A peptidylprolyl isomerase from the Asgard group of archaea presents a chemically mixed site, with aromatic and aliphatic side chains lying among charged groups and exposed backbone. A binder has to cover the nonpolar surface while leaving the polar groups with partners or access to water. The binder here is a 126-residue nanobody, and the target sequence may represent one domain of its protein.

Target sequence: MTNVVIKTTKGDIKIQLFDSATPNTVKNFLDLVQRGFYNGLTFHRVIPDFMIQTGCMHGTGMGGHPDGIQSECEIKPEIKHKRGSLSMAHAGSCKHEPSGRKLGGTCSNGAQFYITHKATDWLDGVHTVFGQVTEGQEIVDAIQKGDKINQIIIV

Starting nanobody: EVQLVESGGGLVQPGGSLRLSCAASGRTSSIYFMAWFRQAPGQEREFVAGIPWSGKFTLYADSVRGRFTNSRDNSKNTLYLQMNSLRAEDTAVYYCAASVRSSINVPVDASKMSYWGQGTLVTVSS

Predicted starting complex, target first:
């Protein structure tokens, strides 16, 4: 299992990635990390008691993958949204069975991700959960709109 | 083709309580998220409280957290907003809204709501 540290203007967030459960999502994320794509990006959407969202190169929420890549969700029945879940954001309409089988719609995963403040079970089956905060949840709770990712370190 | 009908608005003194109801009818099986928004004169509609159709998660605007409680009737199709410790700044038309999408982009965003009620007026005045 790969660990990363998201170094922010409010402090560090340590995350364990789910390499085996969500291999394509983790690969896409780490590729962007290694390219420095996330460096300097803002948390453009922060909703108290819900989540913090980042990964838009424009800071508007409209930005996608720098190479135009869109990928499918990796929904696993054993992996739910908990406090401190790291998940892929997308504007698509895809839905999945509890087994993870796609029922329909479009999953448009690019580069944007969010980290939850608390369990959000209603998002299960819609967004890929590809990691879990292991240290620094208080930093996640303290992030406000306009805070930035300084860099992401692969440990 | 979802219809939303609000009720329970009225005049109340500061510190008082009101309970709003939103009855949903029609193709309610398509609803994933319901919310209350409010609009004071000259202002944009602002998010107040939201609840997914599952009912296991509630979200509140900071201005109402701890004073308002969002809930659903177990027989479904009715959303409630219990408003306690009311203040003058809570005076607004309260709207029930529903989204037919379940996504990270839906909560707190009025533009992502699919259906709206006509609104019910809440006035907090001594």
């Amino acid at each position: 299992m790969t660990n990363v540290v998201i170094k922010t203007t409010k402090g560090d967030i340590k995350i364990q990635l789910f390499d085996s459960a969500t291999p394509n999502t983790v690969k896409n994320f780490l590729d962007l990390v290694q390219r420095g794509f996330y460096n300097g990006l803002t948390f453009h959407r922060v909703i108290p008691d819900f989540m913090i969202q980042t990964g838009c190169m424009h800071g508007t929420g409209m930005g996608g993958h720098p190479d135009g890549i869109q990928s499918e969700c990796e929904i696993k029945p054993e992996i739910k949204h908990k406090r401190g879940s790291l998940s892929m954001a997308h504007a698509g309409s895809c839905k999945h069975e509890p087994s993870g089988r796609k029922l329909g719609g479009t999953c448009s995963n690019g580069a944007q991700f969010y980290i939850t403040h608390k369990a959000t079970d209603w998002l299960d089956g819609v967004h890929t959960v590809f990691g879990q905060v292991t240290e620094g949840q208080e930093i996640v709770d303290a992030i406000q709109k306009g805070d930035k990712i300084n860099q992401i370190i692969i440990v | 083709e979802v219809q939303l009908v609000e009720s329970g608005g009225g005049l109340v003194q500061p510190g008082g309580s009101l309970r709003l109801s939103c009855a949903a009818s029609g193709r309610t099986s398509s609803i994933y998220f319901m919310a209350w928004f409010r609009q004071a004169p000259g202002q944009e509609r602002e998010f107040v409280a939201g609840i997914p159709w599952s009912g296991k998660f509630t979200l509140y605007a900071d201005s109402v957290r701890g004073r308002f409680t969002n809930s659903r009737d177990n027989s479904k199709n009715t959303l409630y907003l219990q408003m306690n410790s009311l203040r003058a700044e809570d005076t607004a038309v309260y709207y029930c809204a529903a989204s037919v999408r379940s996504s990270i982009n839906v909560p707190v965003d009025a533009s992502k709501m699919s259906y709206w009620g006509q609104g019910t007026l809440v006035t907090v005045s001594s």

Nothing here is measured in a laboratory: all structures and effects are computed predictions. Residues are numbered sequentially along each chain, without an antibody numbering scheme. Each design is made from, and compared with, the best so far, called the incumbent.

At the start, the binder's CDR2 loop lies against target Lys118, Thr120, Asp121 and Trp122. In CDR3, binder Ile104 sits among target Phe50, Met51, Ala89, Tyr114 and His127, with its backbone hydrogen-bonded to Arg45 and His127.

## Design 1: position 105

With aspartate in place of Asn105 in CDR3, the nanobody is predicted to bind better. The asparagine hydrogen-bonds to the backbone of target His90, whereas the aspartate only grazes target Arg45 and Ala91. Binder Arg101 gains a hydrogen bond to the Ala91 backbone. That bond, or the negative charge near Arg45, may account for the gain. This design becomes the incumbent.

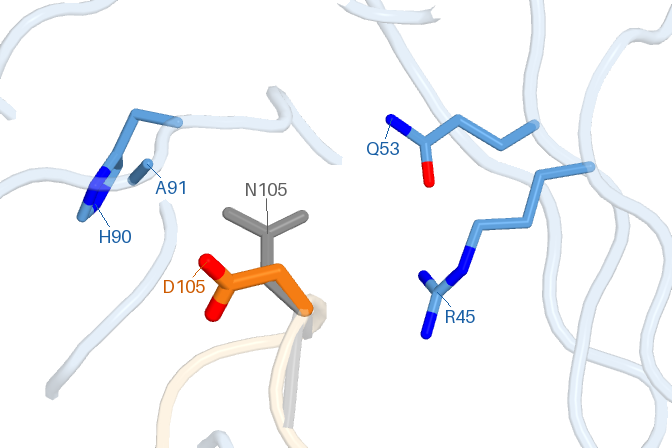
Aspartate (orange) in place of Asn105 (gray), with target Arg45, Gln53, His90 and Ala91 in blue. Here and below, any dashes link polar atoms that lie close in one sampled model; some don't hold up in repeat predictions, and the text doesn't count them.

## Design 2: position 108

Against the incumbent, alanine in place of Val108 leaves predicted binding about unchanged. This CDR3 valine rests against target Ile47, which the shorter alanine scarcely reaches. The contact apparently contributes little, and the incumbent keeps valine.

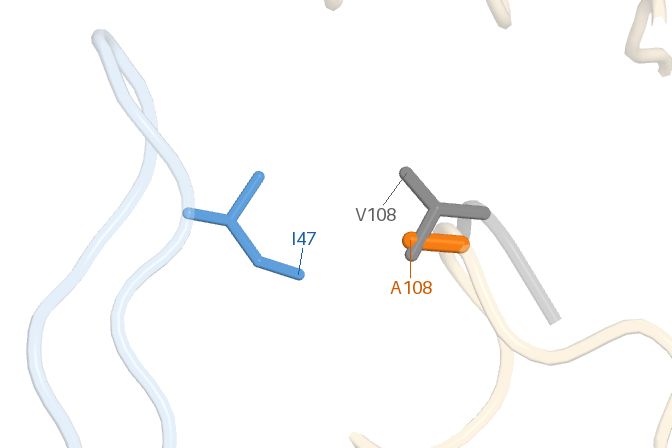
Alanine in place of Val108, beside target Ile47.

## Design 3: position 105

With glutamine in place of Asp105, predicted affinity falls sharply. The aspartate lies lightly against target Arg45 and Ala91, but the glutamine variant cannot be placed reliably on the target. The mutation removes a charge and lengthens the side chain, though without a dependable structure the cause stays open. Aspartate is retained.

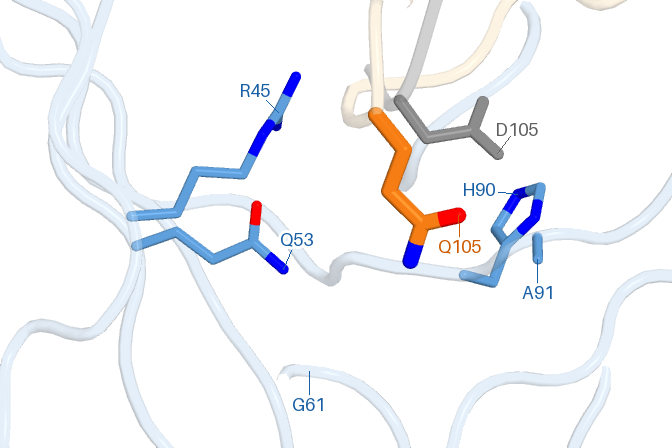
Glutamine in place of Asp105, with target Arg45, Gln53, His90 and Ala91.

## Design 4: position 103

The variant with glycine in place of Ser103 is predicted to bind better. This CDR3 serine brushes target His90, Leu123, Val126 and His127, and glycine is similarly light, exchanging His90 for Trp122. Binder Arg101 adds a hydrogen bond to the backbone of target Gly92. Glycine permits backbone angles that other residues resist, so it may help the loop settle around neighboring Ile104. The mutation is carried forward.

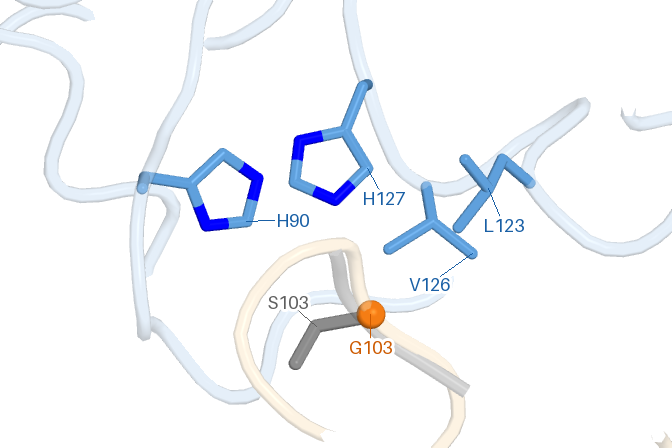
Glycine in place of Ser103, near target His90, Leu123, Val126 and His127.

## Design 5: positions 52 and 105

Together, serine in place of Pro52 and tyrosine in place of Asp105 are predicted to make the nanobody a better binder than the incumbent. In CDR2, serine keeps the proline's contact with target Trp122. Around it, binder Phe33 now meets Trp122, while binder Ser54 hydrogen-bonds to target Asp121 and binder Lys56 lies against that aspartate. In CDR3, where Asp105 rests on target Ala91, the tyrosine also covers Arg45 and Gln53 and hydrogen-bonds to Gln53.

Binder Arg101 loses its bonds to target Ala91 and Gly92, and binder Ile104 loses contact with target Ala89. A more pliable CDR2 and a broader side chain at 105 are both plausible benefits, and this design cannot separate them. Both mutations enter the incumbent.

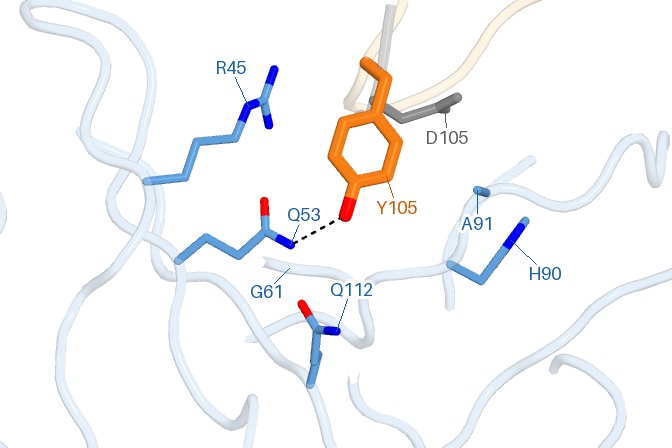
Tyrosine in place of Asp105, with target Arg45, Gln53, Ala91 and Gln112.

## Design 6: position 52

Predicted affinity drops steeply with tyrosine in place of Ser52. The tyrosine still contacts target Trp122, but binder Phe33 loses that residue, and binder Ser54 and Lys56 lose target Asp121. The bulky ring probably holds its neighbors away from this short target helix. Serine stays.

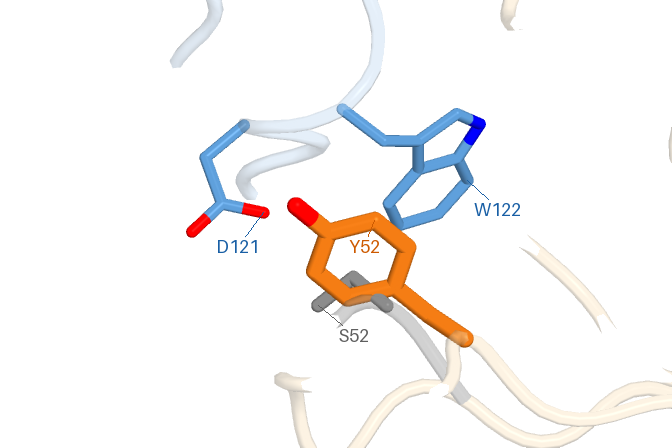
Tyrosine in place of Ser52, beside target Asp121 and Trp122.

## Design 7: position 105

With asparagine in place of Tyr105, the modelled interface binds about as well as before. The hydrogen bond to target Gln53 and the ring's packing give way to glancing contacts with target Arg45, His90 and Ala91. The tyrosine's contacts therefore seem dispensable here, which suggests, without proving, that Ser52 matters more in design 5. The incumbent keeps tyrosine.

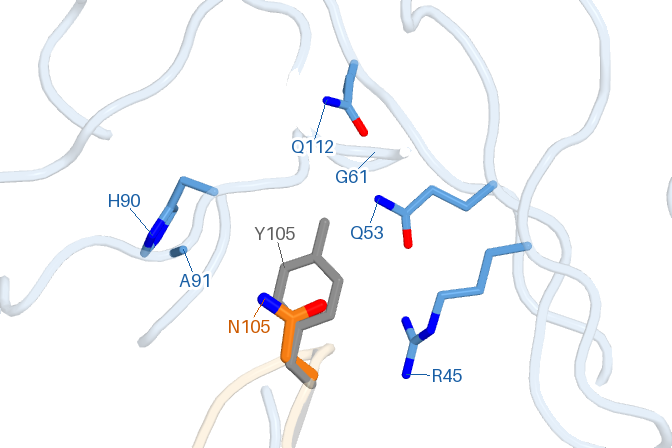
Asparagine in place of Tyr105, with target Arg45, Gln53, His90 and Ala91.

## Design 8: positions 32 and 104

Aspartate in place of Tyr32, combined with valine in place of Ile104, is predicted to make a far poorer binder. In CDR1, the tyrosine's faint contact with target Trp122 is replaced by a salt bridge to target Lys95. Valine retains the isoleucine's backbone hydrogen bonds and packing partners, and adds target Leu123. These contacts do not explain the loss, and the pair alone does not show which mutation causes it. Neither is kept.

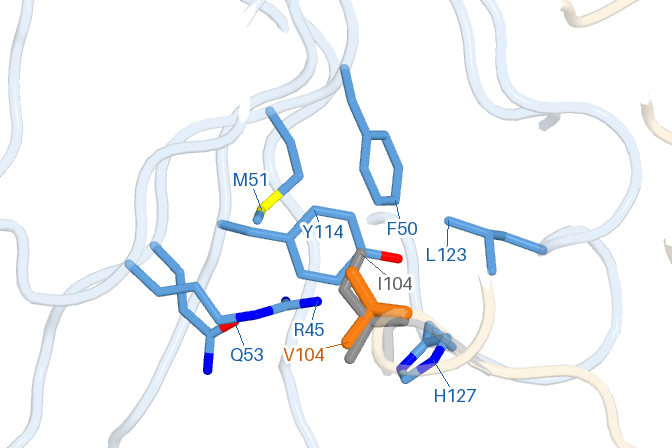
Valine in place of Ile104, among target Phe50, Met51, Tyr114, Leu123 and His127.

## Design 9: position 107

With tyrosine in place of Pro107, predicted affinity is much lower. This CDR3 proline nestles against target Phe50 and Trp122, while tyrosine keeps Phe50 but trades Trp122 for Ile47. Binder Tyr105 also loses its packing against target Gln53, and binder Val108 loses Ile47. Proline likely both fits the aromatic pair and constrains the loop, and it is retained.

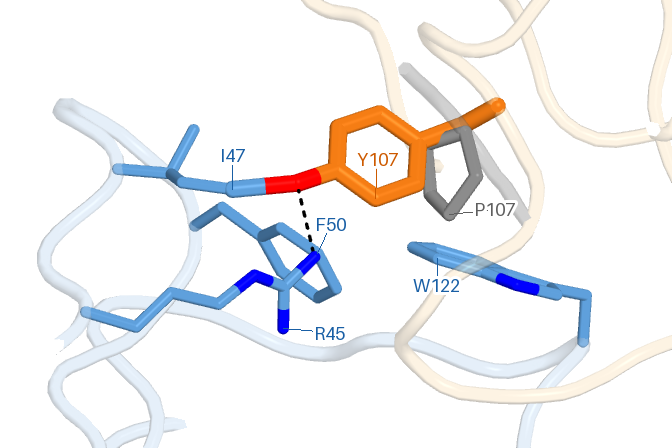
Tyrosine in place of Pro107, with target Arg45, Ile47, Phe50 and Trp122.

## Design 10: position 106

The variant with methionine in place of Val106 is predicted to bind worse. This CDR3 valine has only marginal contact with target Trp122, and methionine lies more fully against it. The added contact does not explain the decline, but a flexible chain may support the loop less well than branched valine. The incumbent stands.

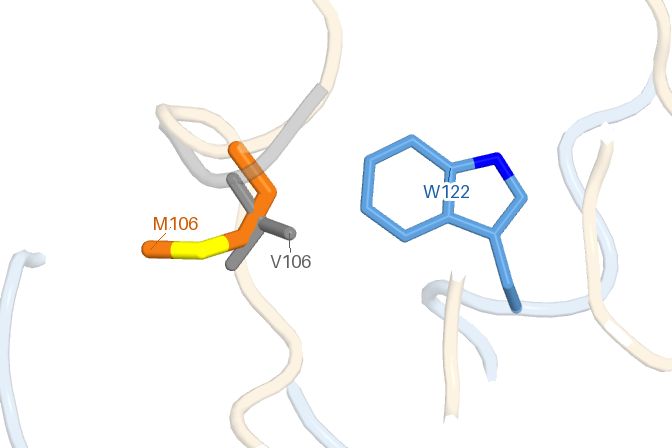
Methionine in place of Val106, beside target Trp122.

## Design 11: positions 57 and 104

Isoleucine in place of Phe57, together with leucine in place of Ile104, is predicted to leave a much poorer binder. In CDR2, the phenylalanine spans target Phe50, Lys118, Thr120 and Trp122, whereas isoleucine keeps only Trp122 and shifts to Ala119 and Asp121. Leucine preserves the backbone bonds at 104 but exchanges target Phe50 for Ala89.

Nearby, binder Leu59 moves from target Ile47 to Trp122, and binder Lys56 loses target Asp121. New contacts from binder Tyr60 to target Asp49 and binder Asp62 to target Pro48 evidently do not compensate. Uncovering Phe50 is a plausible cause, although neither mutation can be blamed individually. Both are dropped.

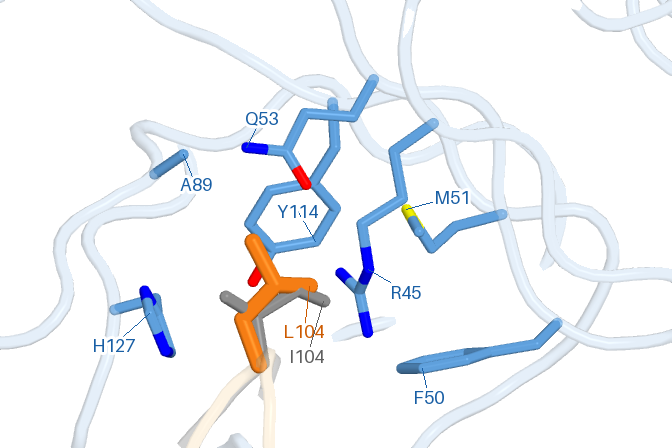
Leucine in place of Ile104, among target Phe50, Met51, Ala89, Tyr114 and His127.

## Design 12: position 102

Predicted affinity goes down with isoleucine in place of Ser102. This CDR3 serine hydrogen-bonds to the backbone of target Trp122. Isoleucine, lacking a hydroxyl, leans on target Val126 instead, and the nonpolar contact seems a poor exchange for the bond. Serine remains.

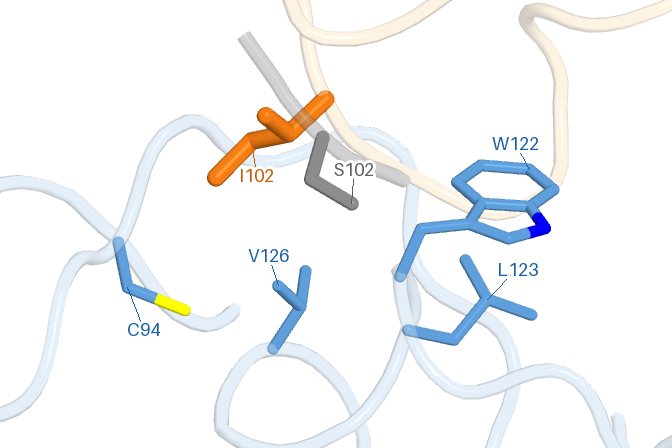
Isoleucine in place of Ser102, near target Trp122, Leu123 and Val126.

## Design 13: position 102

With tryptophan in place of Ser102, the interface is predicted to bind far worse. The bond to the target Trp122 backbone is again lost, and the indole lies against target Lys95 and Val126. The larger penalty than with isoleucine suggests that bulk adds to the cost of losing the hydroxyl. The incumbent is unchanged.

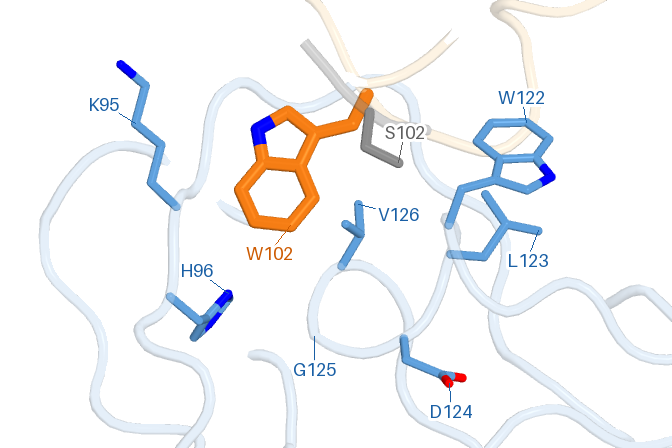
Tryptophan in place of Ser102, with target Lys95, Trp122 and Val126.

## Design 14: position 101

Phenylalanine in place of Arg101 is predicted to leave the nanobody about as good a binder as the incumbent. Neither side chain contacts the target consistently, although binder Val106 gains contact with target Trp122. With the arginine's earlier hydrogen bonds already gone, this CDR3 position appears to matter little. Arginine stays.

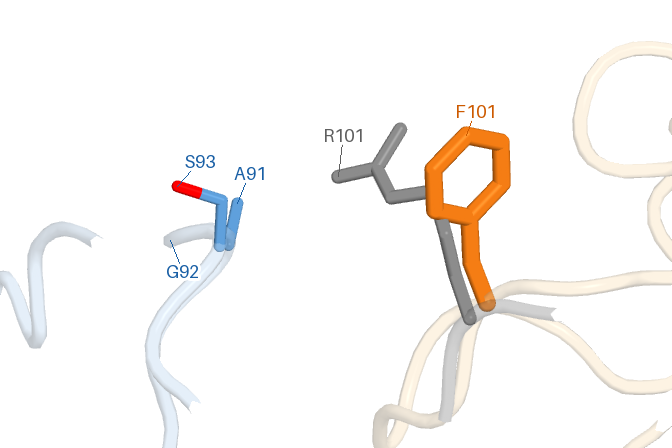
Phenylalanine in place of Arg101, near target Ala91, Gly92 and Ser93.

## Design 15: position 104

With valine in place of Ile104 as the only mutation, predicted affinity stays about the same. Valine keeps the backbone bonds to target Arg45 and His127 and the packing against Phe50, Met51, Tyr114 and His127. The pocket seems to accept either beta-branched side chain. The loss in design 8 thus points to binder Asp32, alone or in combination with valine, despite its salt bridge. Isoleucine is retained.

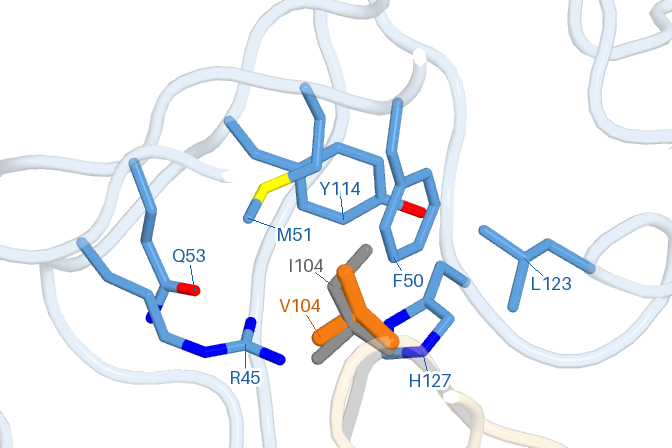
Valine in place of Ile104, with target Arg45, Phe50, Met51, Tyr114 and His127.

## Design 16: position 104

The variant with proline in place of Ile104 is predicted to bind much worse. Proline keeps the backbone bond to target Arg45 and contact with Met51 and Tyr114, but loses Phe50 and all contact with His127. Its ring leaves no backbone NH to donate, which probably explains the missing His127 hydrogen bond.

Binder Tyr105 also leaves target Gln53 and trades its packing against Arg45 for a backbone bond, while binder Tyr32 and Ser102 gain contact with target Val126. The loop appears to sit differently, and the mutation is discarded.

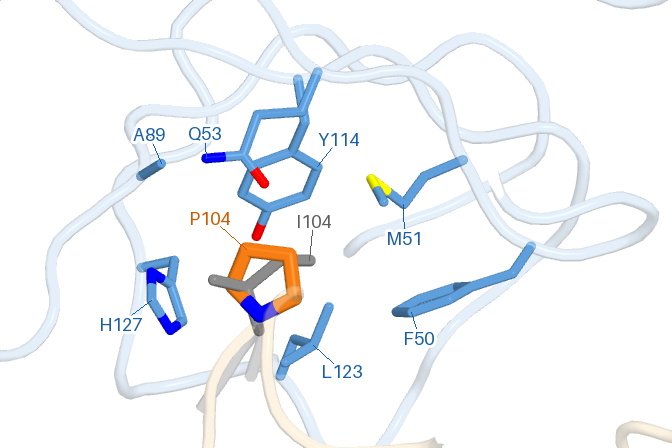
Proline in place of Ile104, among target Phe50, Met51, Tyr114 and His127.

## The resulting design

The best overall is design 5, with serine in place of Pro52, glycine in place of Ser103 and tyrosine in place of Asn105. It is predicted to bind far better than the starting nanobody, and its interface is modelled with confidence.

Final nanobody: EVQLVESGGGLVQPGGSLRLSCAASGRTSSIYFMAWFRQAPGQEREFVAGISWSGKFTLYADSVRGRFTNSRDNSKNTLYLQMNSLRAEDTAVYYCAASVRSGIYVPVDASKMSYWGQGTLVTVSS

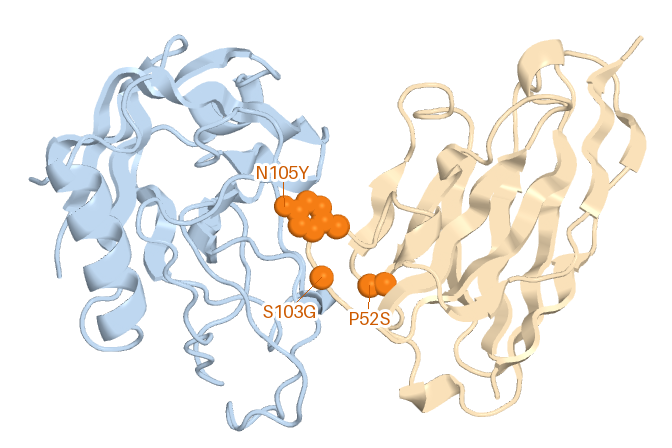
The final complex, with the target in pale blue, the binder in pale orange and the side chains that differ from the start as orange spheres.

## What the target wants

The predictions favor a binder that covers target Phe50 and Trp122 and satisfies the polar groups beside them. In CDR3, that means isoleucine or valine at 104, filling the pocket lined by target Phe50, Met51, Tyr114 and His127, with a backbone free to bond to Arg45 and His127. Around it they favor serine at 102 for the target Trp122 backbone, glycine at 103, valine at 106 and proline at 107.

In CDR2, a small serine at 52 is favored, apparently letting binder Phe33, Ser54 and Lys56 close on target Trp122 and Asp121. Binder Phe57 is worth keeping, though it is never changed alone. The framework's Arg65 forms a salt bridge with target Asp49, whose contribution is untested. Binder positions 101 and 108 tolerate the changes tried, and 105 accepts tyrosine or asparagine in the final background.

The predictions disfavor large aromatics at binder positions 52, 102 and 107, isoleucine at 102, proline at 104 and methionine at 106. They also count against glutamine at 105, in the one background tried, and probably aspartate at 32. Added contacts alone are a poor guide to predicted affinity here, since several mutations gain them and still fare worse.